Side-chain changes in a nanobody against a transcriptional regulator

The target is a transcriptional regulator: MLKIDAIAFFGSKTKLANVAGVRLASVAAWGELVPEGRAMRLQEASGGELQYDPKVYDEYRKAKRAGRLNNENHH

The starting nanobody, numbered sequentially along its chain, is: QVQLVESGGGLVQPGGSLRLSCVASGFRSSFASILYMGWFRQAPGKEREGLSRISIGSSGSTSYSDSVKGRFTISRDNAKNTVYLQMNSLKPEDTAVYYCARGPLDTLDPSEWEYWGQGTQVTVSS

The predicted pose of the binder on its target:
């Protein structure tokens, strides 16, 4: 689940933060992906328009181990 | 990996013109077909300001800040994943680092933009 897609769907970082159950500062600190632990509640809140795919997170972790990505997506 | 690369900056005289380019690569958004590309600038000792944005979707809608409206024109070539800023009637006050950005919302607020280029210097001086 891309952070940019989640922001576009909910219409602001503040609305995304509220739906995700986090502070606005946490959304600002997120990398390219919504934290894996938040993805399911965002899928549910979006009526399925945003989708959690475990393979996206598996590939991100694999690419990070290979040294291709500098960012780590937390929380 | 998402990358934005600006080019076309340089030194120009007052009243001159310059065209900036921004090439976007590595975007894989399957949902947000409704994204924006934008141009921003930051002068020494000032905050980053939004200048213009364009919808990347089918509408191609554009918006400008009052400071550049009528002098600057944003355009796109979606086949090249490129946006342009045509800058005319340049003034010394236009001296800044110019940034390309990509974001999810229709705004010129820099805090709402998620991807940024490294910037290109524009210097307007006699």
């Amino acid at each position: 689940m891309l952070k940019i897609d989640a922001i576009a769907f909910f219409g602001s970082k503040t609305k995304l933060a509220n739906v995700a159950g986090v502070r606005l500062a946490s959304v600002a600190a997120w990398g390219e992906l919504v934290p894996e632990g938040r993805a399911m509640r965002l899928q549910e809140a979006s009526g399925g328009e945003l989708q959690y795919d475990p393979k996206v997170y598996d590939e991100y972790r694999k690419a990070k181990r290979a040294g291709r990505l500098n960012n780590e997506n937390h929380h | 990996q998402v990358q934005l690369v600006e080019s076309g900056g340089g030194l120009v005289q007052p009243g001159g013109s310059l065209r900036l380019s921004c090439v976007a690569s590595g975007f894989r958004s399957s949902f947000a077909s409704i994204l924006y590309m934008g141009w921003f600038r930051q002068a020494p000792g000032k905050e980053r300001e939004g200048l213009s944005r364009i919808s990347i979707g089918s509408s191609g809608s554009t918006s400008y800040s009052d400071s550049v409206k009528g002098r600057f024109t944003i355009s796109r070539d979606n086949a090249k994943n490129t946006v342009y800023l045509q800058m005319n009637s340049l003034k010394p006050e236009d001296t800044a680092v110019y940034y390309c950005a990509r974001g999810p919302l229709d705004t010129l607020d820099p805090s709402e933009w998620e991807y940024w280029g490294q910037g290109t210097q524009v210097t307007v001086s006699s």

All structures and binding outcomes here are computed predictions, with none measured in the laboratory.

Each candidate is built on the template, the best design so far, which initially is the starting nanobody. The first has tyrosine in place of Phe31, isoleucine in place of Leu105 and glycine in place of Tyr115. In CDR1, Phe31 lies against the target's Asp5, Phe9, Glu49 and Leu50; in CDR3, Leu105 meets target Ile7 and Gly11, and Tyr115 meets target Ile4. Judged against the template, the predicted hold is looser. No reliable bound arrangement emerges. Losing the ring beside Ile4 may contribute, but the changes cannot be separated.

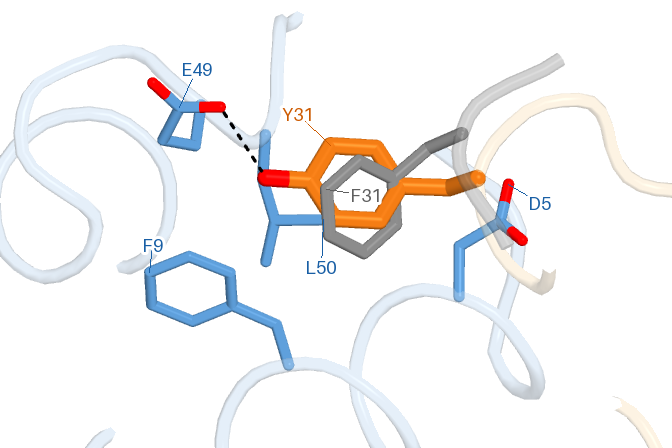
Tyrosine (orange) in place of Phe31 (gray), with target Asp5, Phe9, Glu49 and Leu50 (blue). Dashes in these pictures mark polar contacts in a single prediction; only those that persist from model to model count as bonds in the text.

The next candidate has arginine in place of Ser30, a CDR1 residue that grazes target Asp5. Predicted binding rises, and this becomes the template. Arg30 makes only light contact with target Asp5 and Gln51, which does not explain the gain, although a positive charge may suit the nearby acidic side chains.

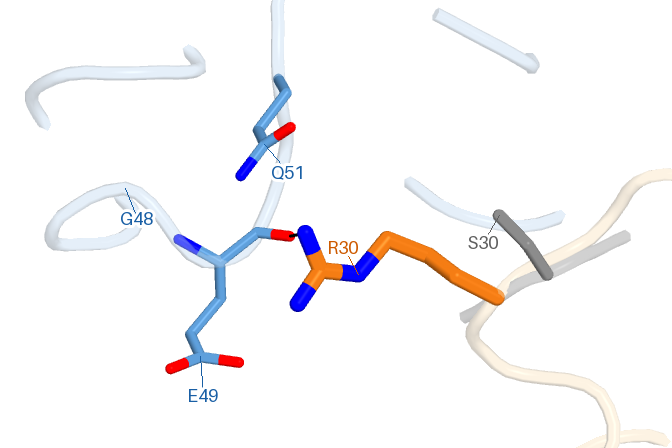
Arginine in place of Ser30, with target Gly48, Glu49 and Gln51.

Aspartate in place of Ser29 comes with tryptophan in place of Leu105 and arginine in place of Glu114. Ser29 hydrogen-bonds to target Asp5, and Leu105 meets target Ile7 and Gly11. Glu114, in CDR3, forms salt bridges with the target's Lys3 and Lys13 and rests on its Ile4 and Ile7. The candidate is predicted to perform far worse than the template. Its placement is uncertain, but arginine between the lysines would plausibly turn attraction into repulsion.

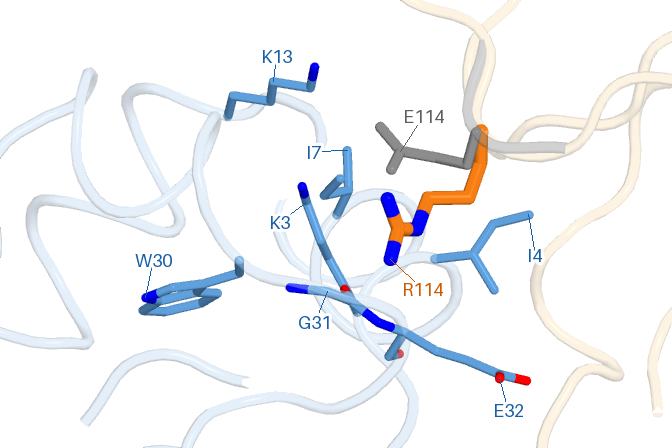
Arginine in place of Glu114, overlaid on the template's pose, with target residues including Lys3, Ile4, Ile7 and Lys13.

Another candidate has glutamine in place of Arg28, serine in place of Leu105 and aspartate in place of Glu114. Arg28, in CDR1, brushes target Leu2, while Leu105 covers target Ile7 and Gly11 and Glu114 pairs with the target's lysines. In the model, these changes leave the nanobody far worse at binding. No dependable contacts can be read. Serine offers less nonpolar surface, and aspartate keeps the charge with a shorter reach; either could matter.

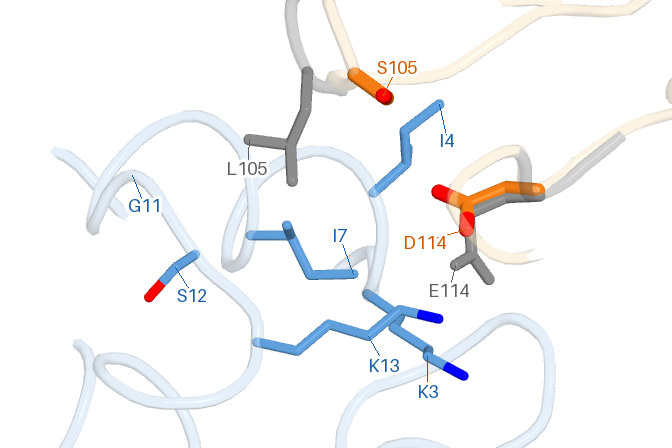
Aspartate in place of Glu114 and serine in place of Leu105, overlaid on the template's pose, with target residues including Lys3, Ile7, Gly11 and Lys13.

Next comes tryptophan in place of Tyr115, which in this template lies against target Ile4 and Glu32 and hydrogen-bonds to the latter. The change is expected to weaken the complex greatly. The nanobody cannot be placed with confidence. Since tryptophan is also aromatic, the position probably depends on tyrosine's size or its hydroxyl group.

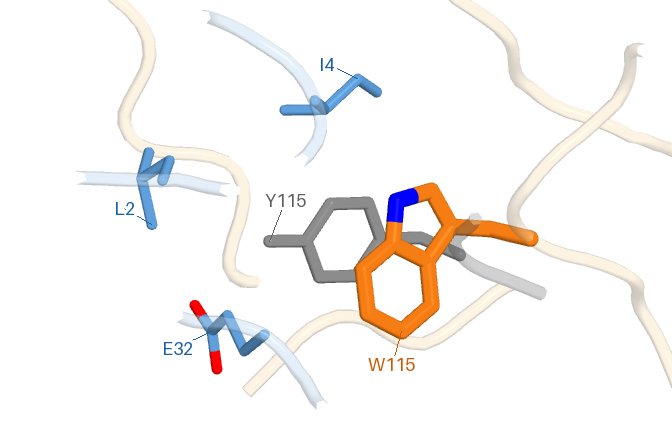
Tryptophan in place of Tyr115, with target Leu2, Ile4 and Glu32.

Histidine in place of Leu35 alters a CDR1 residue that rests on target Ile4. The modelled hold is firmer than the template's, and the change is carried forward. His35 keeps that contact and adds a hydrogen bond to target Asp5, while the nanobody's Arg102 also settles against Ile4. Histidine probably suits this spot because its ring can both pack and hydrogen-bond where nonpolar and acidic residues adjoin on the target's helix.

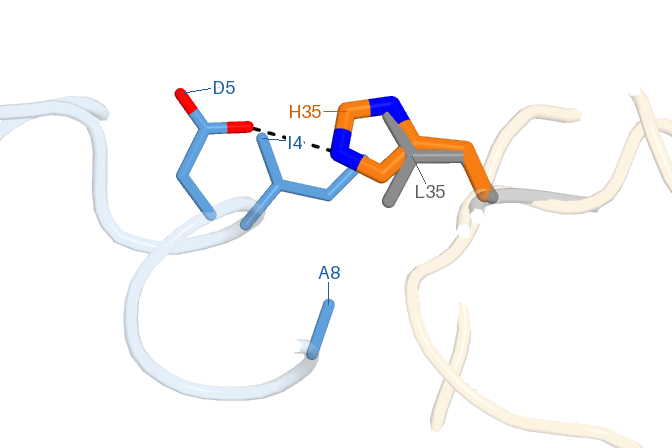
Histidine in place of Leu35, with target Ile4, Asp5 and Ala8.

The template, now carrying Arg30 and His35, receives threonine in place of Ser29, which hydrogen-bonds to target Asp5. Computed binding stays about level, so serine is retained. Thr29 makes the same bond, suggesting that the hydroxyl does the work and the extra methyl adds little.

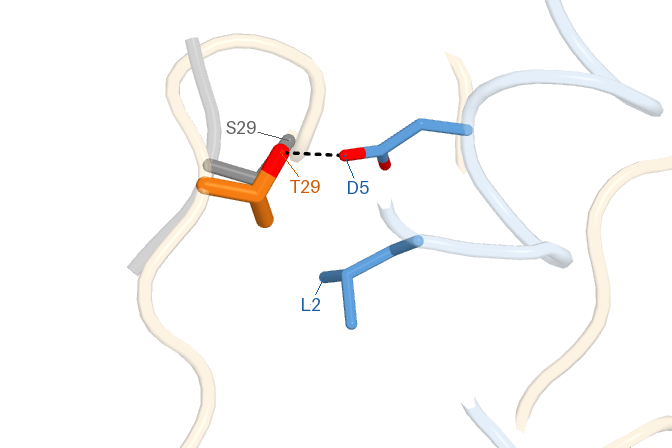
Threonine in place of Ser29, with target Leu2 and Asp5.

The next candidate combines lysine in place of Ile34, tyrosine in place of Pro104 and aspartate in place of Ser111. Ile34, in CDR1, touches target Ala8. In CDR3, Pro104 sits on target Ile4, Ile7 and Ala8, and Ser111 makes a backbone hydrogen bond with target Lys13. In the prediction, it performs far worse than the template.

Lys34 finds no stable contact, Tyr104 keeps Ile7 and Ala8 but loses Ile4, and Asp111 only skims Lys13. The nanobody's Arg102 and Leu105 lose their packing too, although its Val2 and Tyr115 gain hydrogen bonds with target Glu32. The added bulk and charge seem to shift the nanobody away from the helix's nonpolar face.

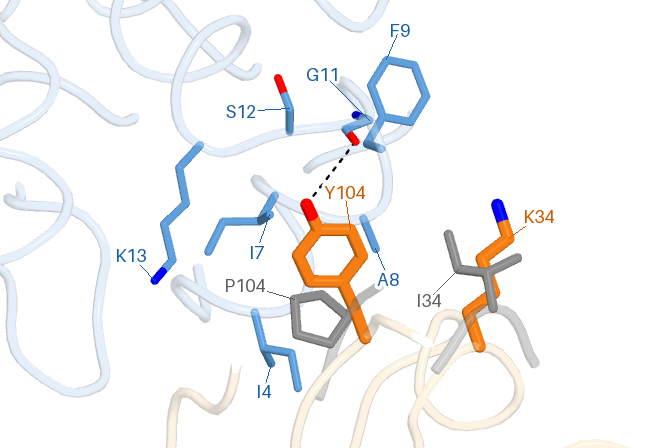
Tyrosine in place of Pro104 and lysine in place of Ile34, with target residues including Ile4, Ile7 and Ala8.

Phenylalanine in place of His35 accompanies valine in place of Leu105 and arginine in place of Ser111. His35 engages target Ile4 and Asp5, Leu105 here spans target Ile7, Gly11 and Ser12, and Ser111 bonds to target Lys13. The model suggests a nanobody far worse at binding, and gives no trustworthy pose. Phenylalanine cannot supply histidine's hydrogen bond, valine is shorter than leucine, and arginine brings positive charge near a lysine, so each may contribute.

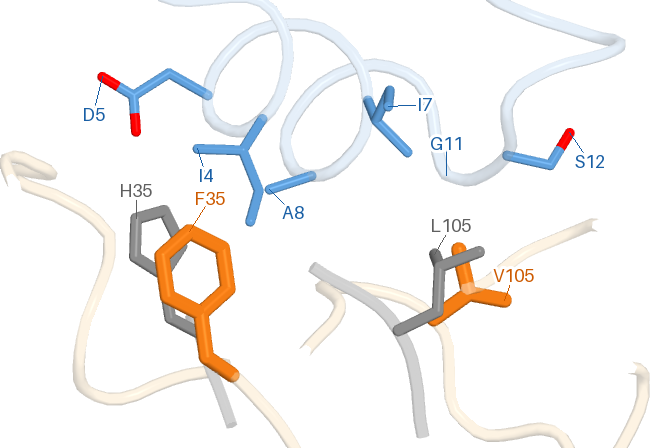
Valine in place of Leu105 and phenylalanine in place of His35, with target residues including Ile4, Asp5, Ile7 and Gly11.

Another candidate has glutamate in place of Arg30, leucine in place of Phe31 and phenylalanine in place of Glu114. In this template, Arg30 forms a salt bridge with target Glu49 and hydrogen-bonds to its backbone. Phe31 occupies the patch around target Phe9 and Leu50, and Glu114 bridges target Lys3 and Lys13. These changes are expected to weaken the complex severely. The new contacts are unresolved, but losing complementary charge in both loops is a likely cause.

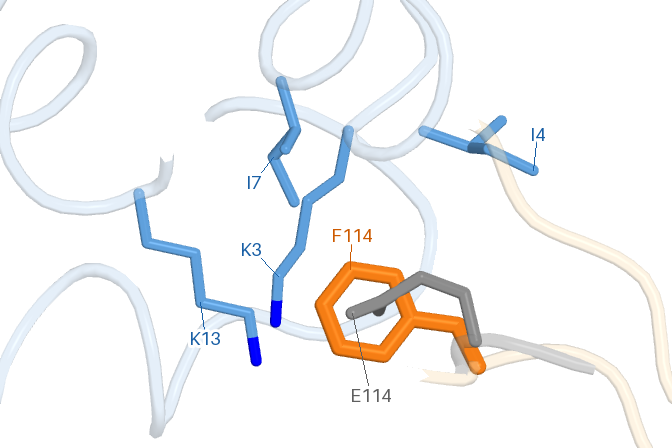
Phenylalanine in place of Glu114, overlaid on the template's pose, with target Lys3, Ile4, Ile7 and Lys13.

Leucine in place of His35 is combined with arginine in place of Leu105 and phenylalanine in place of Glu114. The old residues respectively bond to target Asp5, cover target Ile7 and pair with the target's lysines. Beside the template's, the predicted hold is far looser. No convincing pose results, perhaps because the changes remove polar partners while putting charge on a nonpolar contact.

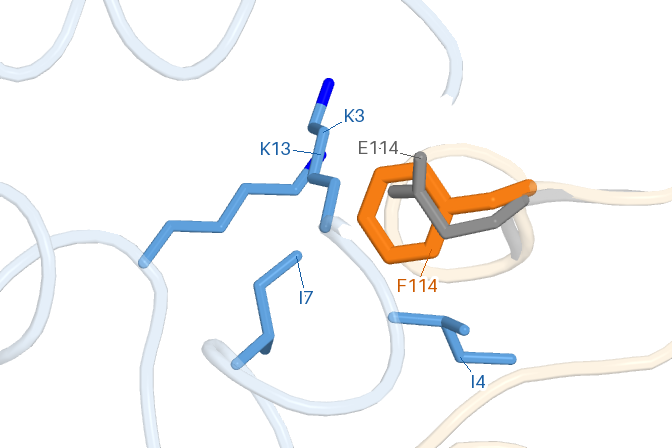
Phenylalanine in place of Glu114, superimposed on the template's pose beside target Lys3, Ile4, Ile7 and Lys13.

Alanine in place of Tyr36 changes a CDR1 residue with no consistent target contact. Modelled binding drops sharply. Ala36 has no such contact either, but elsewhere Arg30 loses its salt bridge with target Glu49, Phe31 leaves target Phe9, and Pro104 leaves target Ile4. The nanobody's Glu112 gains contact with target Ser12 and Lys13. Such scattered effects suggest that the tyrosine ring supports the binding loops from within the nanobody.

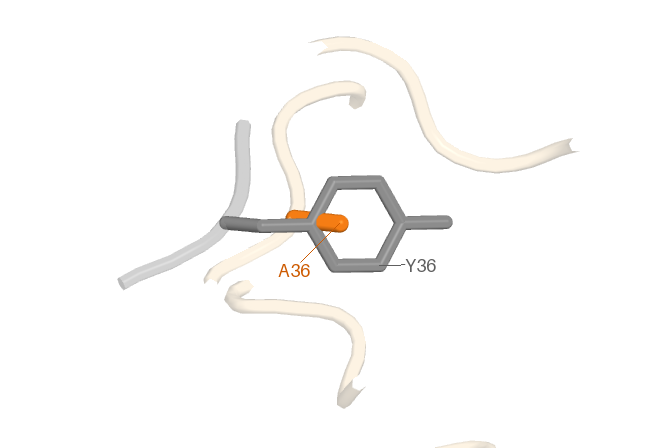
Alanine in place of Tyr36, with no target residue near enough to be drawn.

The next candidate has leucine in place of Phe27, lysine in place of Arg30 and methionine in place of Phe31, all in CDR1. Phe27 has no lasting target contact, Arg30 pairs with target Glu49, and Phe31 meets target Asp5, Phe9, Glu49 and Leu50. It is predicted to outperform the template, and replaces it. Leu27 brushes target Leu2, Lys30 grazes target Gln51 without the salt bridge, and Met31 keeps all of phenylalanine's partners except Glu49. Flexible methionine may fit the patch better, but the contacts neither explain the gain nor assign it to one change.

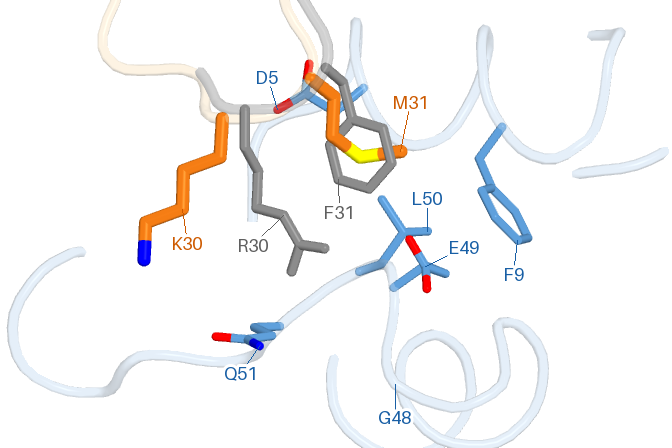
Methionine in place of Phe31 and lysine in place of Arg30, with target residues including Asp5, Phe9, Leu50 and Gln51.

This template receives arginine in place of Ser29, leucine in place of His35 and tyrosine in place of Pro104. Ser29 and His35 hydrogen-bond to target Asp5, and Pro104 sits on target Ile4, Ile7 and Ala8. As modelled, the nanobody appears far worse at binding. Its position is uncertain, though replacing Asp5's partners and crowding the target's helix are both plausible costs.

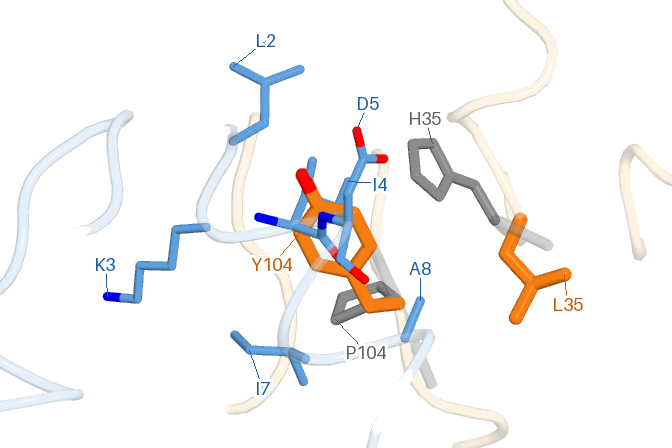
Tyrosine in place of Pro104 and leucine in place of His35, overlaid on the template's pose, with target residues including Ile4, Asp5, Ile7 and Ala8.

Leucine in place of Met31 alters the side chain lying on target Asp5, Phe9 and Leu50. The change is expected to leave the complex about as strong, and methionine stays. Leu31 packs only against Asp5, while the nanobody's Lys30 gains a hydrogen bond to target Gln51, which may offset the lost packing.

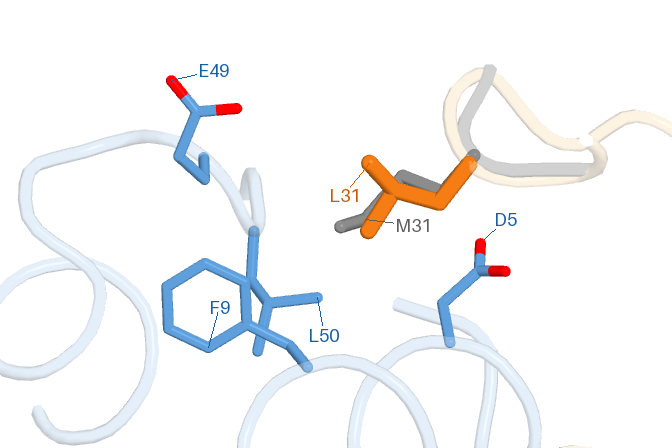
Leucine in place of Met31, with target Asp5, Phe9, Glu49 and Leu50.

Histidine in place of Met31 comes with leucine in place of Gly103 and glutamine in place of Ser111. Met31 covers the patch around target Phe9, Gly103 in CDR3 lightly touches target Ile4, and Ser111 bonds to target Lys13. Relative to the template, the computed hold is much looser. Without a reliable pose, the contacts cannot show which change is responsible.

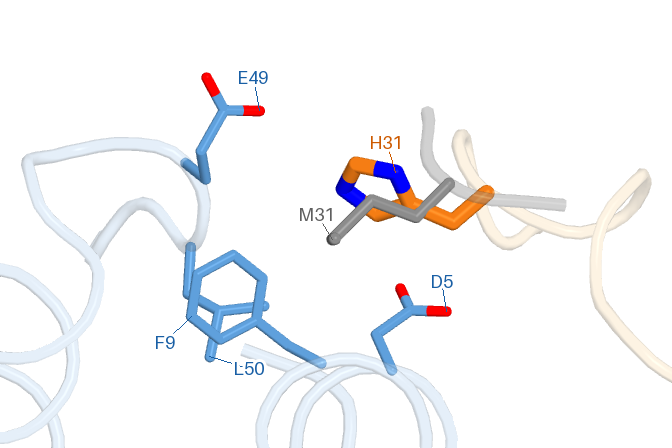
Histidine in place of Met31, with target Asp5, Phe9, Glu49 and Leu50.

Another candidate carries only leucine in place of Gly103, the residue that grazes target Ile4. Predicted binding falls steeply, so this change alone could account for the preceding result. No well-defined complex emerges. Glycine probably allows a close approach or a backbone turn that leucine cannot.

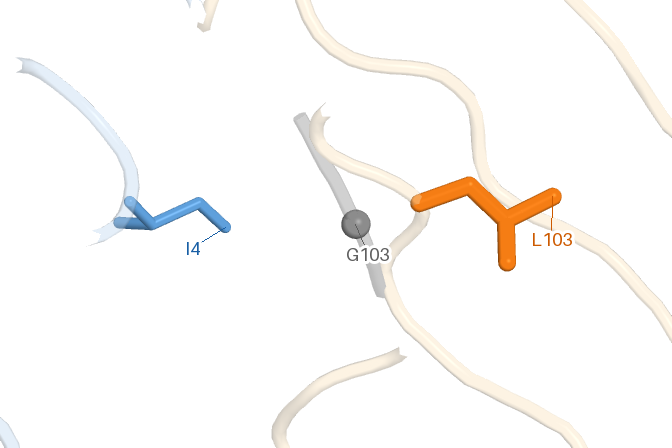
Leucine in place of Gly103, overlaid on the template's pose, with target Ile4.

The best design overall is the template carrying Leu27, Lys30, Met31 and His35. It is predicted to bind far better than the starting nanobody, through a confidently modelled interface. Its sequence is: QVQLVESGGGLVQPGGSLRLSCVASGLRSKMASIHYMGWFRQAPGKEREGLSRISIGSSGSTSYSDSVKGRFTISRDNAKNTVYLQMNSLKPEDTAVYYCARGPLDTLDPSEWEYWGQGTQVTVSS

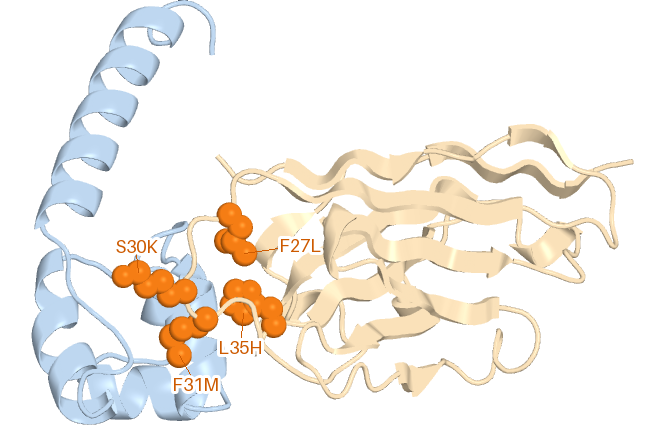
The final complex, with the target pale blue, the nanobody pale orange and side chains that differ from the start shown as orange spheres.

The predictions favor a binder that covers the target's helical Ile4, Ile7 and Ala8 and supplies polar partners around them. On the nanobody, Ile34, Pro104 and Leu105 provide the nonpolar cover, with further packing from Arg102. Histidine at 35 and a small hydroxyl side chain at 29 serve target Asp5. Glutamate at 114 reaches target Lys3 and Lys13, Ser111 adds a backbone hydrogen bond with the latter, and tyrosine at 115 links target Ile4 and Glu32. Nanobody position 31 accepts nonpolar methionine or leucine, and the higher-ranked designs carry a positive side chain at 30.

The clearest changes to avoid, each predicted to be costly alone, are leucine in place of Gly103, tryptophan in place of Tyr115 and alanine in place of Tyr36, even though Tyr36 makes no steady contact with the target. The predictions also favor keeping the nanobody's Ile34, Pro104, Leu105, Ser111 and Glu114, with less certainty for each because they vary only in combination with other changes.